# Mutating a minibinder against a CP-type G domain-containing protein

The target was a CP-type G domain-containing protein from Candidatus Pacearchaeota.

Target sequence: MTPYWKLIEQIISESDIILEVVDARMPELSRNEELERIMKRKNKALIIILNKSDLINANMLRRTFNKLKKECEVFSVSTTEKLGTRRLREYLIRLSKKQNIKIGVLGYPNTGKSSIINSLVLRKKAPISSKAGTTHGIQWVKSSNLEVVDSPGVIPIGQDDEIRLSLIGSKNPEKIKNLELVAYKIINLFPSKNKILENYKIKEKTEDNEEIIRLIGIKKGFIKKHGEVEENRVAMQVIRDWQRGNLRL

Starting binder sequence: MTLLEELKEKYGAELQYNENEEAFQLIYEKGGWLIPSNVFAETEEEAEKEAEKVAETMLALIKWVQSQ

Structure prediction before any mutation:
């Protein structure tokens, strides 16, 4: 018996509502298919929280939101910009109907799961209004009629899926084997490849991944002694900027 | 020796603050596996006490991934 899946199934079974936190810039890559299969098997309704919604343009966000809304309830939020979190909290409180309600929070690490939890219980704005603790190894936070339960993660970072893990922020850029491939994947997430150049304040326009890396390298001064761009250094910087939320789609 | 001390000394777990999660985390990262556990605490002292409460679960998860 695997203690991880037993713990996840317990959280799902005991929760009245399940939230899956995903990165709005790459919702399909940051969804966990295995967790969603368990939720379906247990007939639990999925609510997807599109976090980091400030990092994606409005047209892309609207299309993503409308597509996901066909499957389940969806909320777009940004915990760092304090957008949408109050509406989500009010929705959950209304569902409680003055009864205590247990909310399970699932998702990959670095999607902002704990930031979501803190916003739901007002932990940063009014810390005395919440209580936090650990029961049988499961983290919880209570405020008002809400009990919010976090889920642990187990991530095979040395196995497959280097691209997904790097984009989610679960893999240290210094441990990535194919830096350029991951950086190209990031570039291809932009609605126009020129948008990543705008993030680096580069006026030139191109659709060529190698030229984009070169232009960023020139802008950043990542130049070898013979004038050639240090492409792996640029790729690593692009990946770090992505993981830190410094790149807007 | 407490379980948390065993995790740190024998398994290399680290308690650190994660800016992206805005939370303390007890983290195991070895052998191609990452096991992060959020710890809801206001101070490092409180985080140590709360991390002790997740130590048994993290040790069980570590032993499970080592058996994979």
């Amino acid at each position: 018996m695997t203690p991880y899946w037993k713990l996840i199934e317990q959280i799902i079974s005991e929760s009245d509502i399940i939230l899956e936190v995903v990165d709005a810039r790459m919702p399909e890559l940051s969804r966990n298919e295995e967790l969603e299969r368990i939720m379906k098997r247990k007939n639990k309704a999925l609510i997807i929280i599109l976090n980091k919604s400030d990092l994606i343009n409005a047209n892309m966000l609207r299309r993503t939101f409308n597509k996901l809304k066909k499957e389940c309830e969806v909320f777009s939020v940004s915990t760092t910009e304090k957008l949408g979190t109050r509406r989500l909290r009010e929705y959950l409180i209304r569902l409680s109907k003055k009864q205590n309600i247990k909310i399970g929070v699932l998702g990959y690490p670095n999607t902002g799961k704990s930031s979501i939890i803190n916003s739901l219980v007002l932990r940063k704005k009014a810390p005395i209004s919440s209580k936090a603790g650990t029961t049988h190894g499961i983290q919880w936070v209570k405020s008002s009629n809400l009990e919010v339960v976090d889920s642990p993660g187990v991530i095979p970072i040395g196995q497959d899926d280097e691209i997904r893990l790097s984009l989610i922020g679960s893999k240290n850029p210094e441990k990535i084997k194919n830096l350029e491939l991951v950086a190209y994947k990031i570039i291809n997430l932009f609605p126009s490849k020129n948008k990543i150049l705008e993030n680096y304040k580069i006026k030139e326009k191109t659709e060529d991944n190698e030229e984009i890396i070169r232009l960023i390298g020139i802008k950043k001064g990542f130049i070898k002694k013979h004038g050639e761009v240090e492409e792996n250094r640029v790729a690593m910087q692009v990946i770090r900027d992505w993981q830190r939320g410094n790149l807007r789609l | 020796m407490t379980l948390l001390e065993e995790l740190k000394e024998k398994y290399g777990a680290e308690l650190q603050y994660n800016e992206n999660e805005e939370a303390f985390q007890l983290i195991y990262e070895k052998g191609g596996w990452l096991i992060p556990s959020n710890v809801f605490a206001e101070t490092e002292e409180e985080a140590e006490k709360e991390a002790e409460k997740v130590a048994e679960t993290m040790l069980a998860l570590i032993k499970w991934v080592q058996s994979q």

All structures and outcomes were computed rather than measured, with each effect judged by comparing predicted interfaces.

## Step 1: Trp33Met/Leu61Met

Versus the starting design, the first template, Trp33Met/Leu61Met was predicted to be a far weaker binder. Trp33, in strand 3, had rested against target Val154, Ile155 and Pro156, and Leu61, in helix 2, against target Pro3, Tyr4 and Val154. The variant could not be placed reliably. Flexible methionines may have filled this hydrophobic patch poorly, though neither was tried alone. The template was kept.

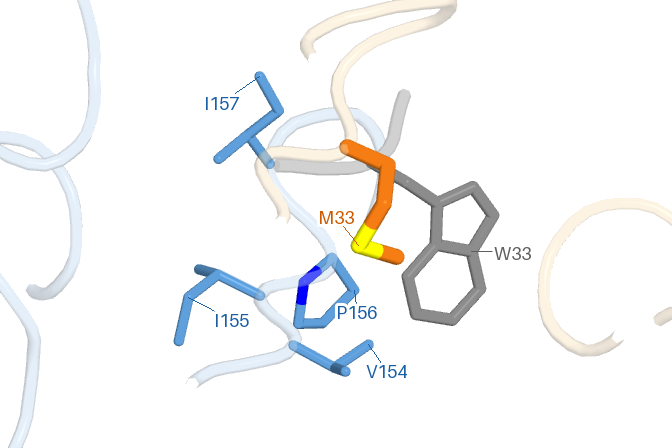
Trp33Met laid onto the earlier pose near target Val154 to Ile157, with the old side chain gray, the new one orange and target residues blue. These views use one predicted model apiece and draw its polar contacts as dashes; the text follows the consensus of the predictions, so the two can differ.

## Step 2: Glu29Tyr/Gly32Ala

With Glu29Tyr/Gly32Ala introduced, the predicted verdict for binding was severe impairment, and the template stood. Glu29, in strand 2, had touched target Ile157 and formed a salt bridge with target Lys175. The loop residue Gly32 had made backbone hydrogen bonds with target Ile157 and Gly158. No dependable pose emerged, so the lost negative charge and the added methyl group both remained suspects.

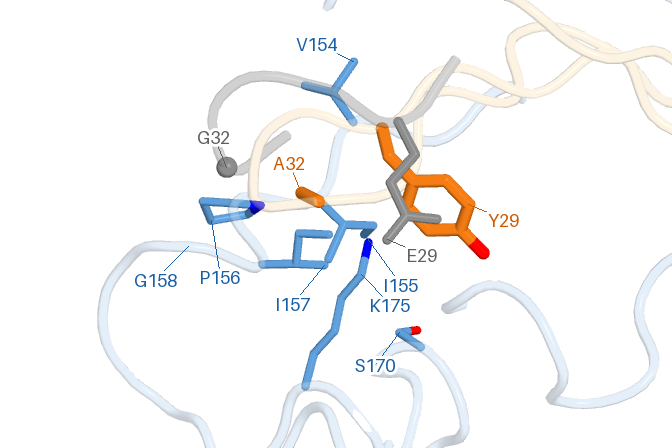
Glu29Tyr and Gly32Ala laid onto the earlier pose near target Ile157, Gly158 and Lys175.

## Step 3: Val39Ser/Glu42Ser

The computed effect of Val39Ser/Glu42Ser on binding was strongly unfavorable, and both were dropped. Val39, in strand 3, had only grazed target Gln139, as the loop residue Glu42 had target Arg123. Such faint contacts did not explain why the variant lacked a trustworthy pose.

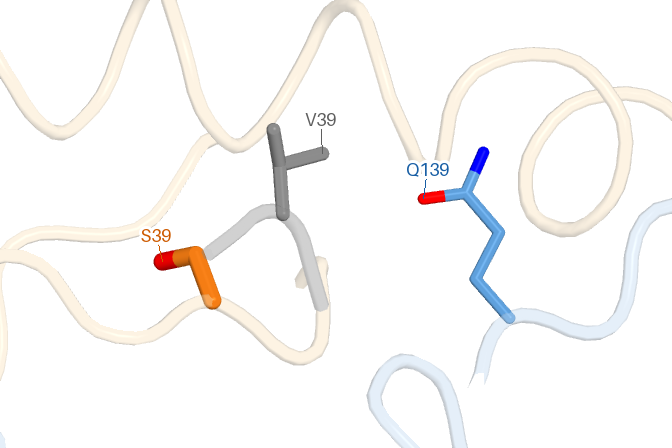
Val39Ser beside target Gln139.

## Step 4: Ala23Val/Glu50Ile

Against the template, Ala23Val/Glu50Ile was probably a much weaker binder and was set aside. Ala23, in strand 2, had brushed target Ser114, while Glu50, in helix 2, had no consistent partner on the target. The variant's placement was uncertain, and the old contacts offered no reason why.

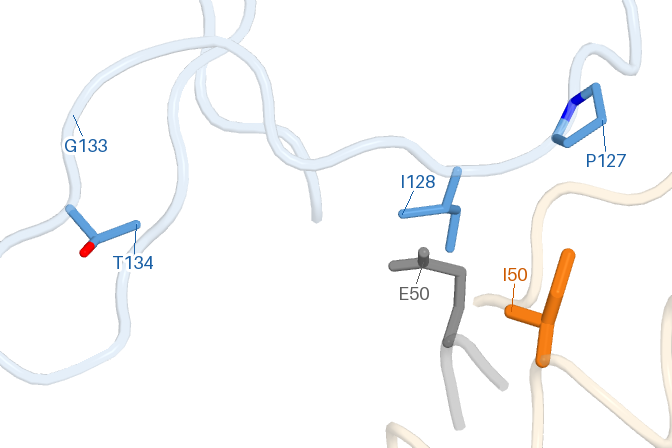
Glu50Ile near target Pro127, Ile128, Gly133 and Thr134.

## Step 5: Pro36Val/Glu50Ile

When Pro36Val/Glu50Ile was introduced, the predicted verdict was improved binding, and the pair entered the template. Pro36, in strand 3, had leaned on target Pro109 and Gly153. Val36 kept the Pro109 contact and formed a backbone hydrogen bond with Gly153. Valine has the backbone NH that proline lacks and favors strands, which plausibly extended the pairing with the target. Ile50 only skimmed target Gln139, and its share of the gain was not isolated.

Elsewhere, binder Phe40 reached target Asn118 and Arg123, and the backbone of binder Ala41 bonded to Arg123. Binder Val54 and Trp64 lost contact with target Gln139 and Val154, respectively.

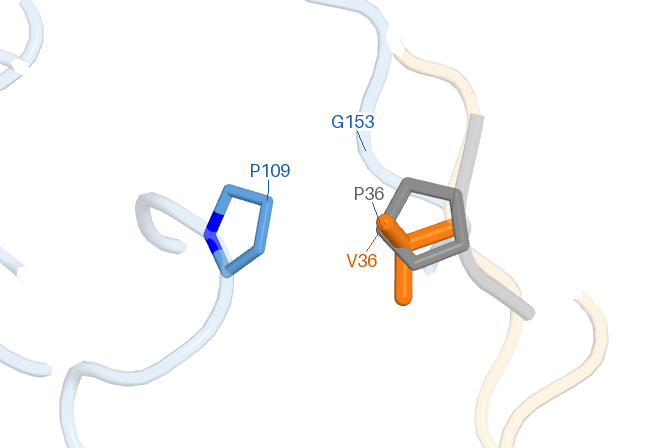
Pro36Val beside target Pro109 and Gly153.

## Step 6: Glu29Pro/Trp64Glu

The modelled effect of Glu29Pro/Trp64Glu on binding was unfavorable, so the template remained. Pro29 gave up the salt bridge to target Lys175 and hardly reached target Ile157. In helix 2, Trp64 had covered target Thr2, Pro3 and Tyr4, whereas Glu64 missed Tyr4. Binder Leu61 also parted from target Val154. The lost charge pair, the lost aromatic surface or a proline within a strand could each have contributed.

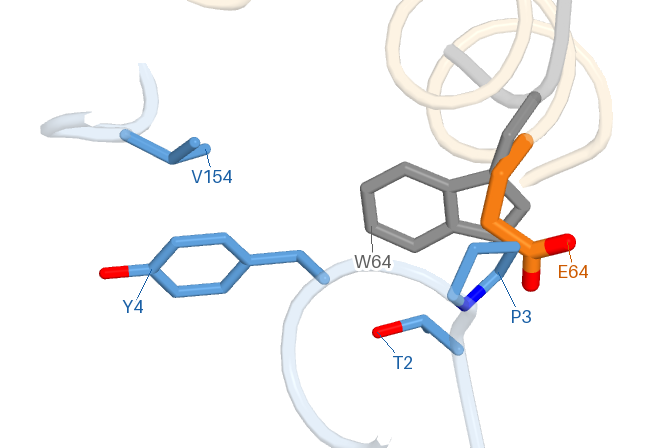
Trp64Glu near target Thr2, Pro3, Tyr4 and Val154.

## Step 7: Val39Arg

Compared with the template, Val39Arg was expected to bind far more weakly and was discarded. Where valine had just grazed target Gln139, Arg39 lay against target Ile117, Ile128 and Asp150, and its backbone hydrogen-bonded to target Ser114 and Asp150. Much of this surface had been home to binder Phe40, suggesting that the binder had shifted. Binder Glu21 lost its backbone bonds to target Ser114 and Ser115, and binder Glu22 its bond to target Asn118. New contacts, including some from helix 2, apparently did not compensate.

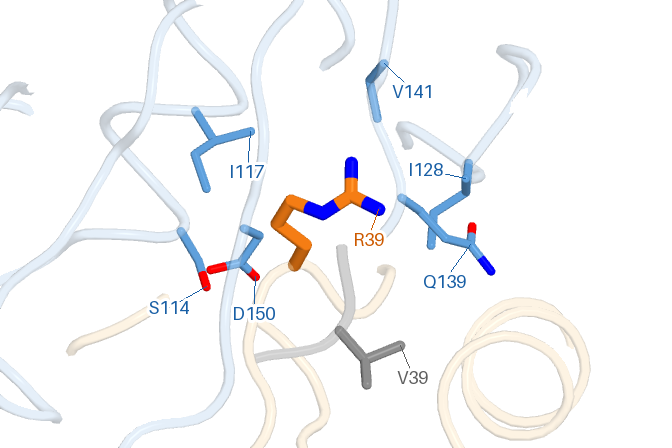
Val39Arg, with the old binder laid onto the new pose, near target Ser114, Ile117, Ile128 and Asp150.

## Step 8: Ala23Val/Gln66Arg

With Ala23Val/Gln66Arg in place, the computed verdict was better binding, and this became the template. Val23 settled against target Ser114, which alanine had only brushed. Position 66, in helix 2, had no lasting target contact before or after, making valine the likelier, though unproven, contributor. Binder Glu22, Phe40 and Glu42 gained contacts with target Arg123, Ile128 and Pro127, respectively, while binder Glu21 loosened its hold around target Asn110 to Lys113.

The template now held both mutations that had fared badly in step 4, so their effect seemed to depend on context, perhaps on Val36.

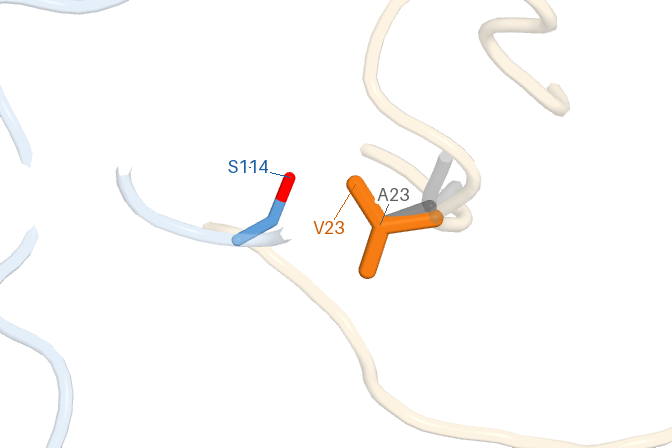
Ala23Val beside target Ser114.

## Step 9: Ser37Asp/Val39Leu

The predicted effect of Ser37Asp/Val39Leu on binding was unfavorable, and neither was retained. In strand 3, Asp37 pressed closer to target Pro152 than serine had, but brought a negative charge near target Asp150. Leu39, like valine, scarcely met target Gln139. Binder Glu22 lost its bonds to target Asn118 and Arg123, and binder Phe40 lost target Ile128, despite gains at binder Asn18 and Asn20. Charge repulsion was a plausible cause, though leucine could not be cleared.

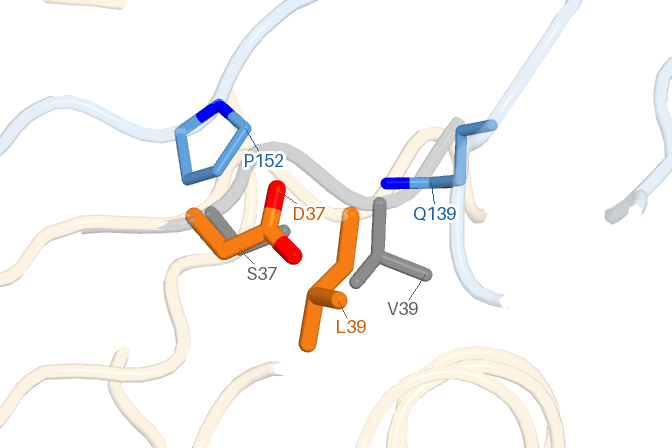
Ser37Asp and Val39Leu near target Pro152 and Gln139.

## Step 10: Val39Met/Lys53Glu

Versus the template, Val39Met/Lys53Glu was probably about as good a binder and was not adopted. Met39 remained marginal at target Gln139. In helix 2, Glu53 kept lysine's contact with target Thr134 and added a hydrogen bond to it, while binder Thr57 lost its bond to the backbone of target Gly137. These changes may have cancelled out.

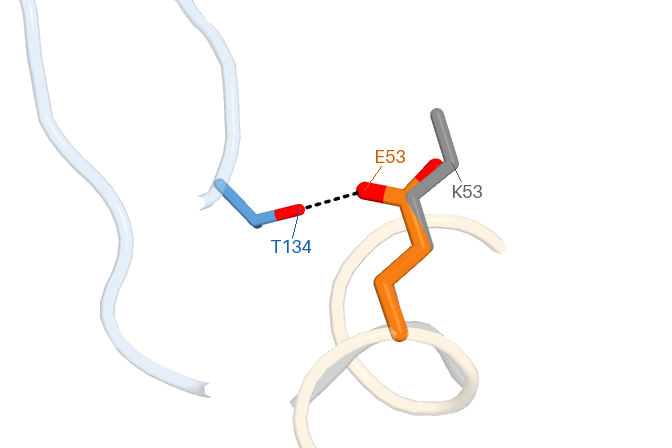
Lys53Glu beside target Thr134.

## Step 11: Lys10Glu

When Lys10Glu was introduced, the predicted verdict for binding was essentially no change, and Lys10 stayed. Neither side chain at this helix 1 position engaged the target consistently, which probably explained why reversing the charge mattered so little.

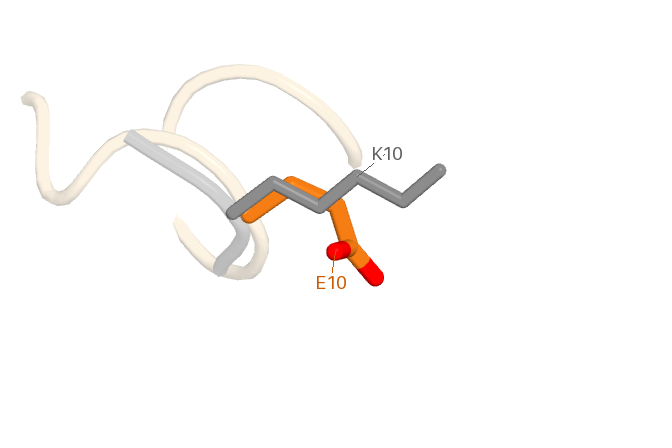
Lys10Glu, with no target residue close enough to be drawn.

## Step 12: Glu29Lys/Glu46Asn

The computed effect of Glu29Lys/Glu46Asn on binding was adverse, leaving the template unchanged. Lys29 still touched target Ile157 but could not form the salt bridge with target Lys175. Asn46, in helix 2, lost glutamate's contact with target Ser129. Binder Leu34 slipped off target Ile155 and Ile157, and binder Phe40 off target Ile128, although binder Glu22 gained a salt bridge with target Lys124. Tyrosine, proline and lysine at 29 had now all accompanied setbacks, consistent with a preference for an acid, though each came with another mutation.

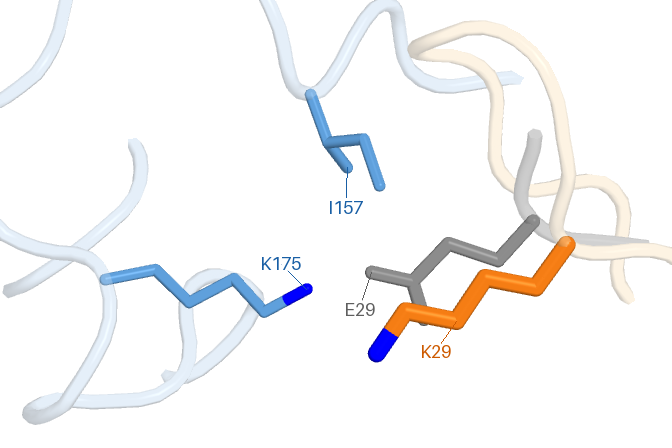
Glu29Lys near target Ile157 and Lys175.

## Step 13: Ala41Val/Trp64Arg

Relative to the template, Ala41Val/Trp64Arg was modelled as a far weaker binder and was rejected. In the loop, Val41 lost the backbone hydrogen bond that alanine had made to target Arg123. Trp64 had by then been resting on target Thr2 and Pro3, whereas Arg64 met only Tyr4. Binder Glu22 and Phe40 both let go of target Asn118, and Glu22 also of Arg123, while scattered new contacts formed. Crowding in the loop or loss of the aromatic ring might have been responsible.

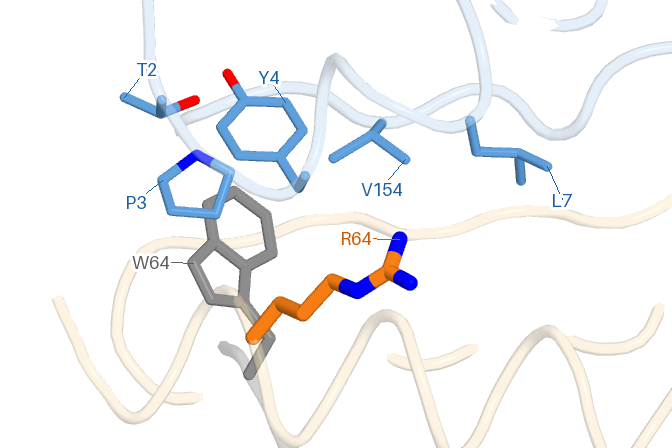
Trp64Arg near target Thr2, Pro3, Tyr4, Leu7 and Val154.

## Step 14: Ile35Thr

With Ile35Thr introduced, the expected verdict for binding was severe impairment, so Ile35 was kept. This strand 3 residue had sat against target Val154, whereas threonine made only glancing contact with Val154 and Gly153. Farther away, binder Glu22, Phe40 and Glu42 lost target Arg123, Ile128 and Pro127, respectively, though Phe40 regained Arg123. Both side chains are beta-branched, so this lone mutation suggested that hydrophobic bulk was what mattered.

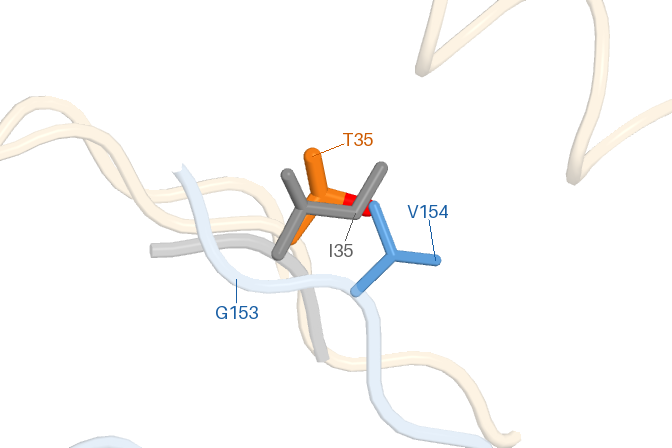
Ile35Thr beside target Gly153 and Val154.

## Step 15: Glu42Asp/Val54Leu

The predicted effect of Glu42Asp/Val54Leu on binding was about nil, and the template carried on. The shorter Asp42 lost glutamate's salt bridge to target Arg123, but stayed against target Pro127 and Ile128, kept the hydrogen bond to the Ile128 backbone and added one to that of Ser129. Leu54, in helix 2, touched target Gly137 and Ile138 as valine had, while binder Thr57 lost its bond to Gly137. The salt bridge thus appeared replaceable.

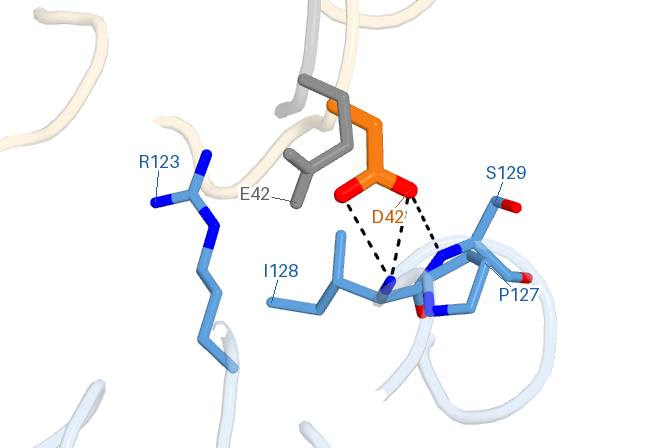
Glu42Asp near target Arg123, Pro127, Ile128 and Ser129.

## Step 16: Ser37Ile

Versus the template, Ser37Ile was probably the stronger binder, and it became the new template. Like serine, Ile37 only brushed target Pro152, and binder Leu61 lost its contact with that proline, so the contacts did not explain the gain. Isoleucine may have steadied strand 3 or the binder's core, without the charge that aspartate had brought near target Asp150.

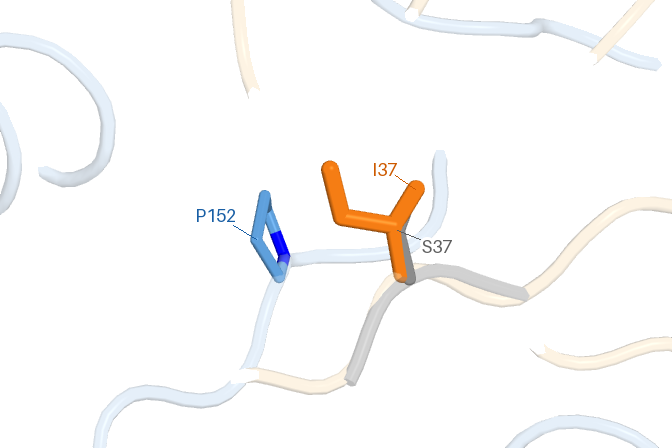
Ser37Ile beside target Pro152.

## Step 17: Gly32Pro/Ile37Val

When Gly32Pro/Ile37Val was introduced, the computed verdict was impaired binding, and the template was retained. Pro32 preserved the backbone hydrogen bonds with target Ile157 and Gly158, Val37 remained marginal at target Pro152, and binder Leu61 regained Pro152. The contacts gave no clear cause. Proline might have strained the loop, or valine might have given back some of isoleucine's benefit.

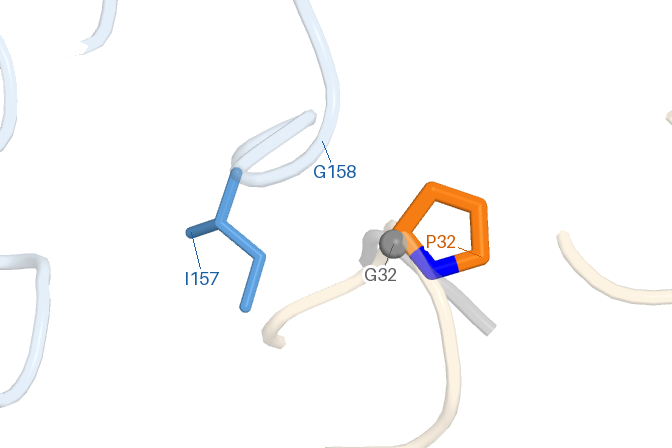
Gly32Pro beside target Ile157 and Gly158.

## The resulting design

The best design was the step 16 template, carrying Ala23Val/Pro36Val/Ser37Ile/Glu50Ile/Gln66Arg. It was predicted to bind far better than the starting design, with a confidently modelled interface.

Final binder sequence: MTLLEELKEKYGAELQYNENEEVFQLIYEKGGWLIVINVFAETEEEAEKIAEKVAETMLALIKWVRSQ

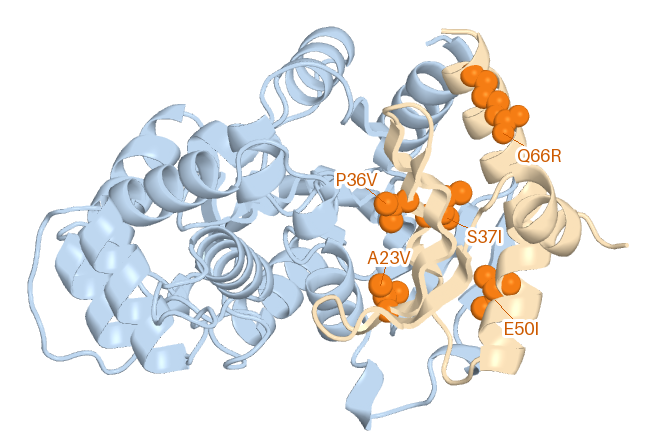
The final complex, with the target pale blue, the binder pale orange and side chains that differ from the start as orange spheres.

## What the predictions favored

The predictions favored backbone pairing of binder Gly32, Leu34 and Val36 with target Gly153 to Gly158, supported by hydrophobic side chains. Trp33, Ile35 and Leu61 gathered around target Val154, and Trp64 covered target Pro3 and Tyr4. The clearest evidence, from single mutations, favored isoleucine over threonine at 35 and over serine at 37. Support for valine at 36, glycine at 32, tryptophan at 33 and 64, and an acid at 29 facing target Lys175 came from paired changes.

A neighboring patch held the aromatic binder Phe40, never mutated, among target residues including Ile117, Ile128 and Val141. Around it, binder Val23 met target Ser114, Asn38 bonded to target Asp150, and the backbones of Glu22 and Ala41 bonded to target Arg123. Either acid seemed acceptable at binder position 42, and positions 10, 53 and 54 tolerated the changes tried.

The predictions argued against arginine at binder position 39 and, less firmly, against an acid at 37 near target Asp150, extra bulk at 41 and charged replacements for Trp64. Added contacts were not enough in themselves when established backbone bonds or hydrophobic packing were lost.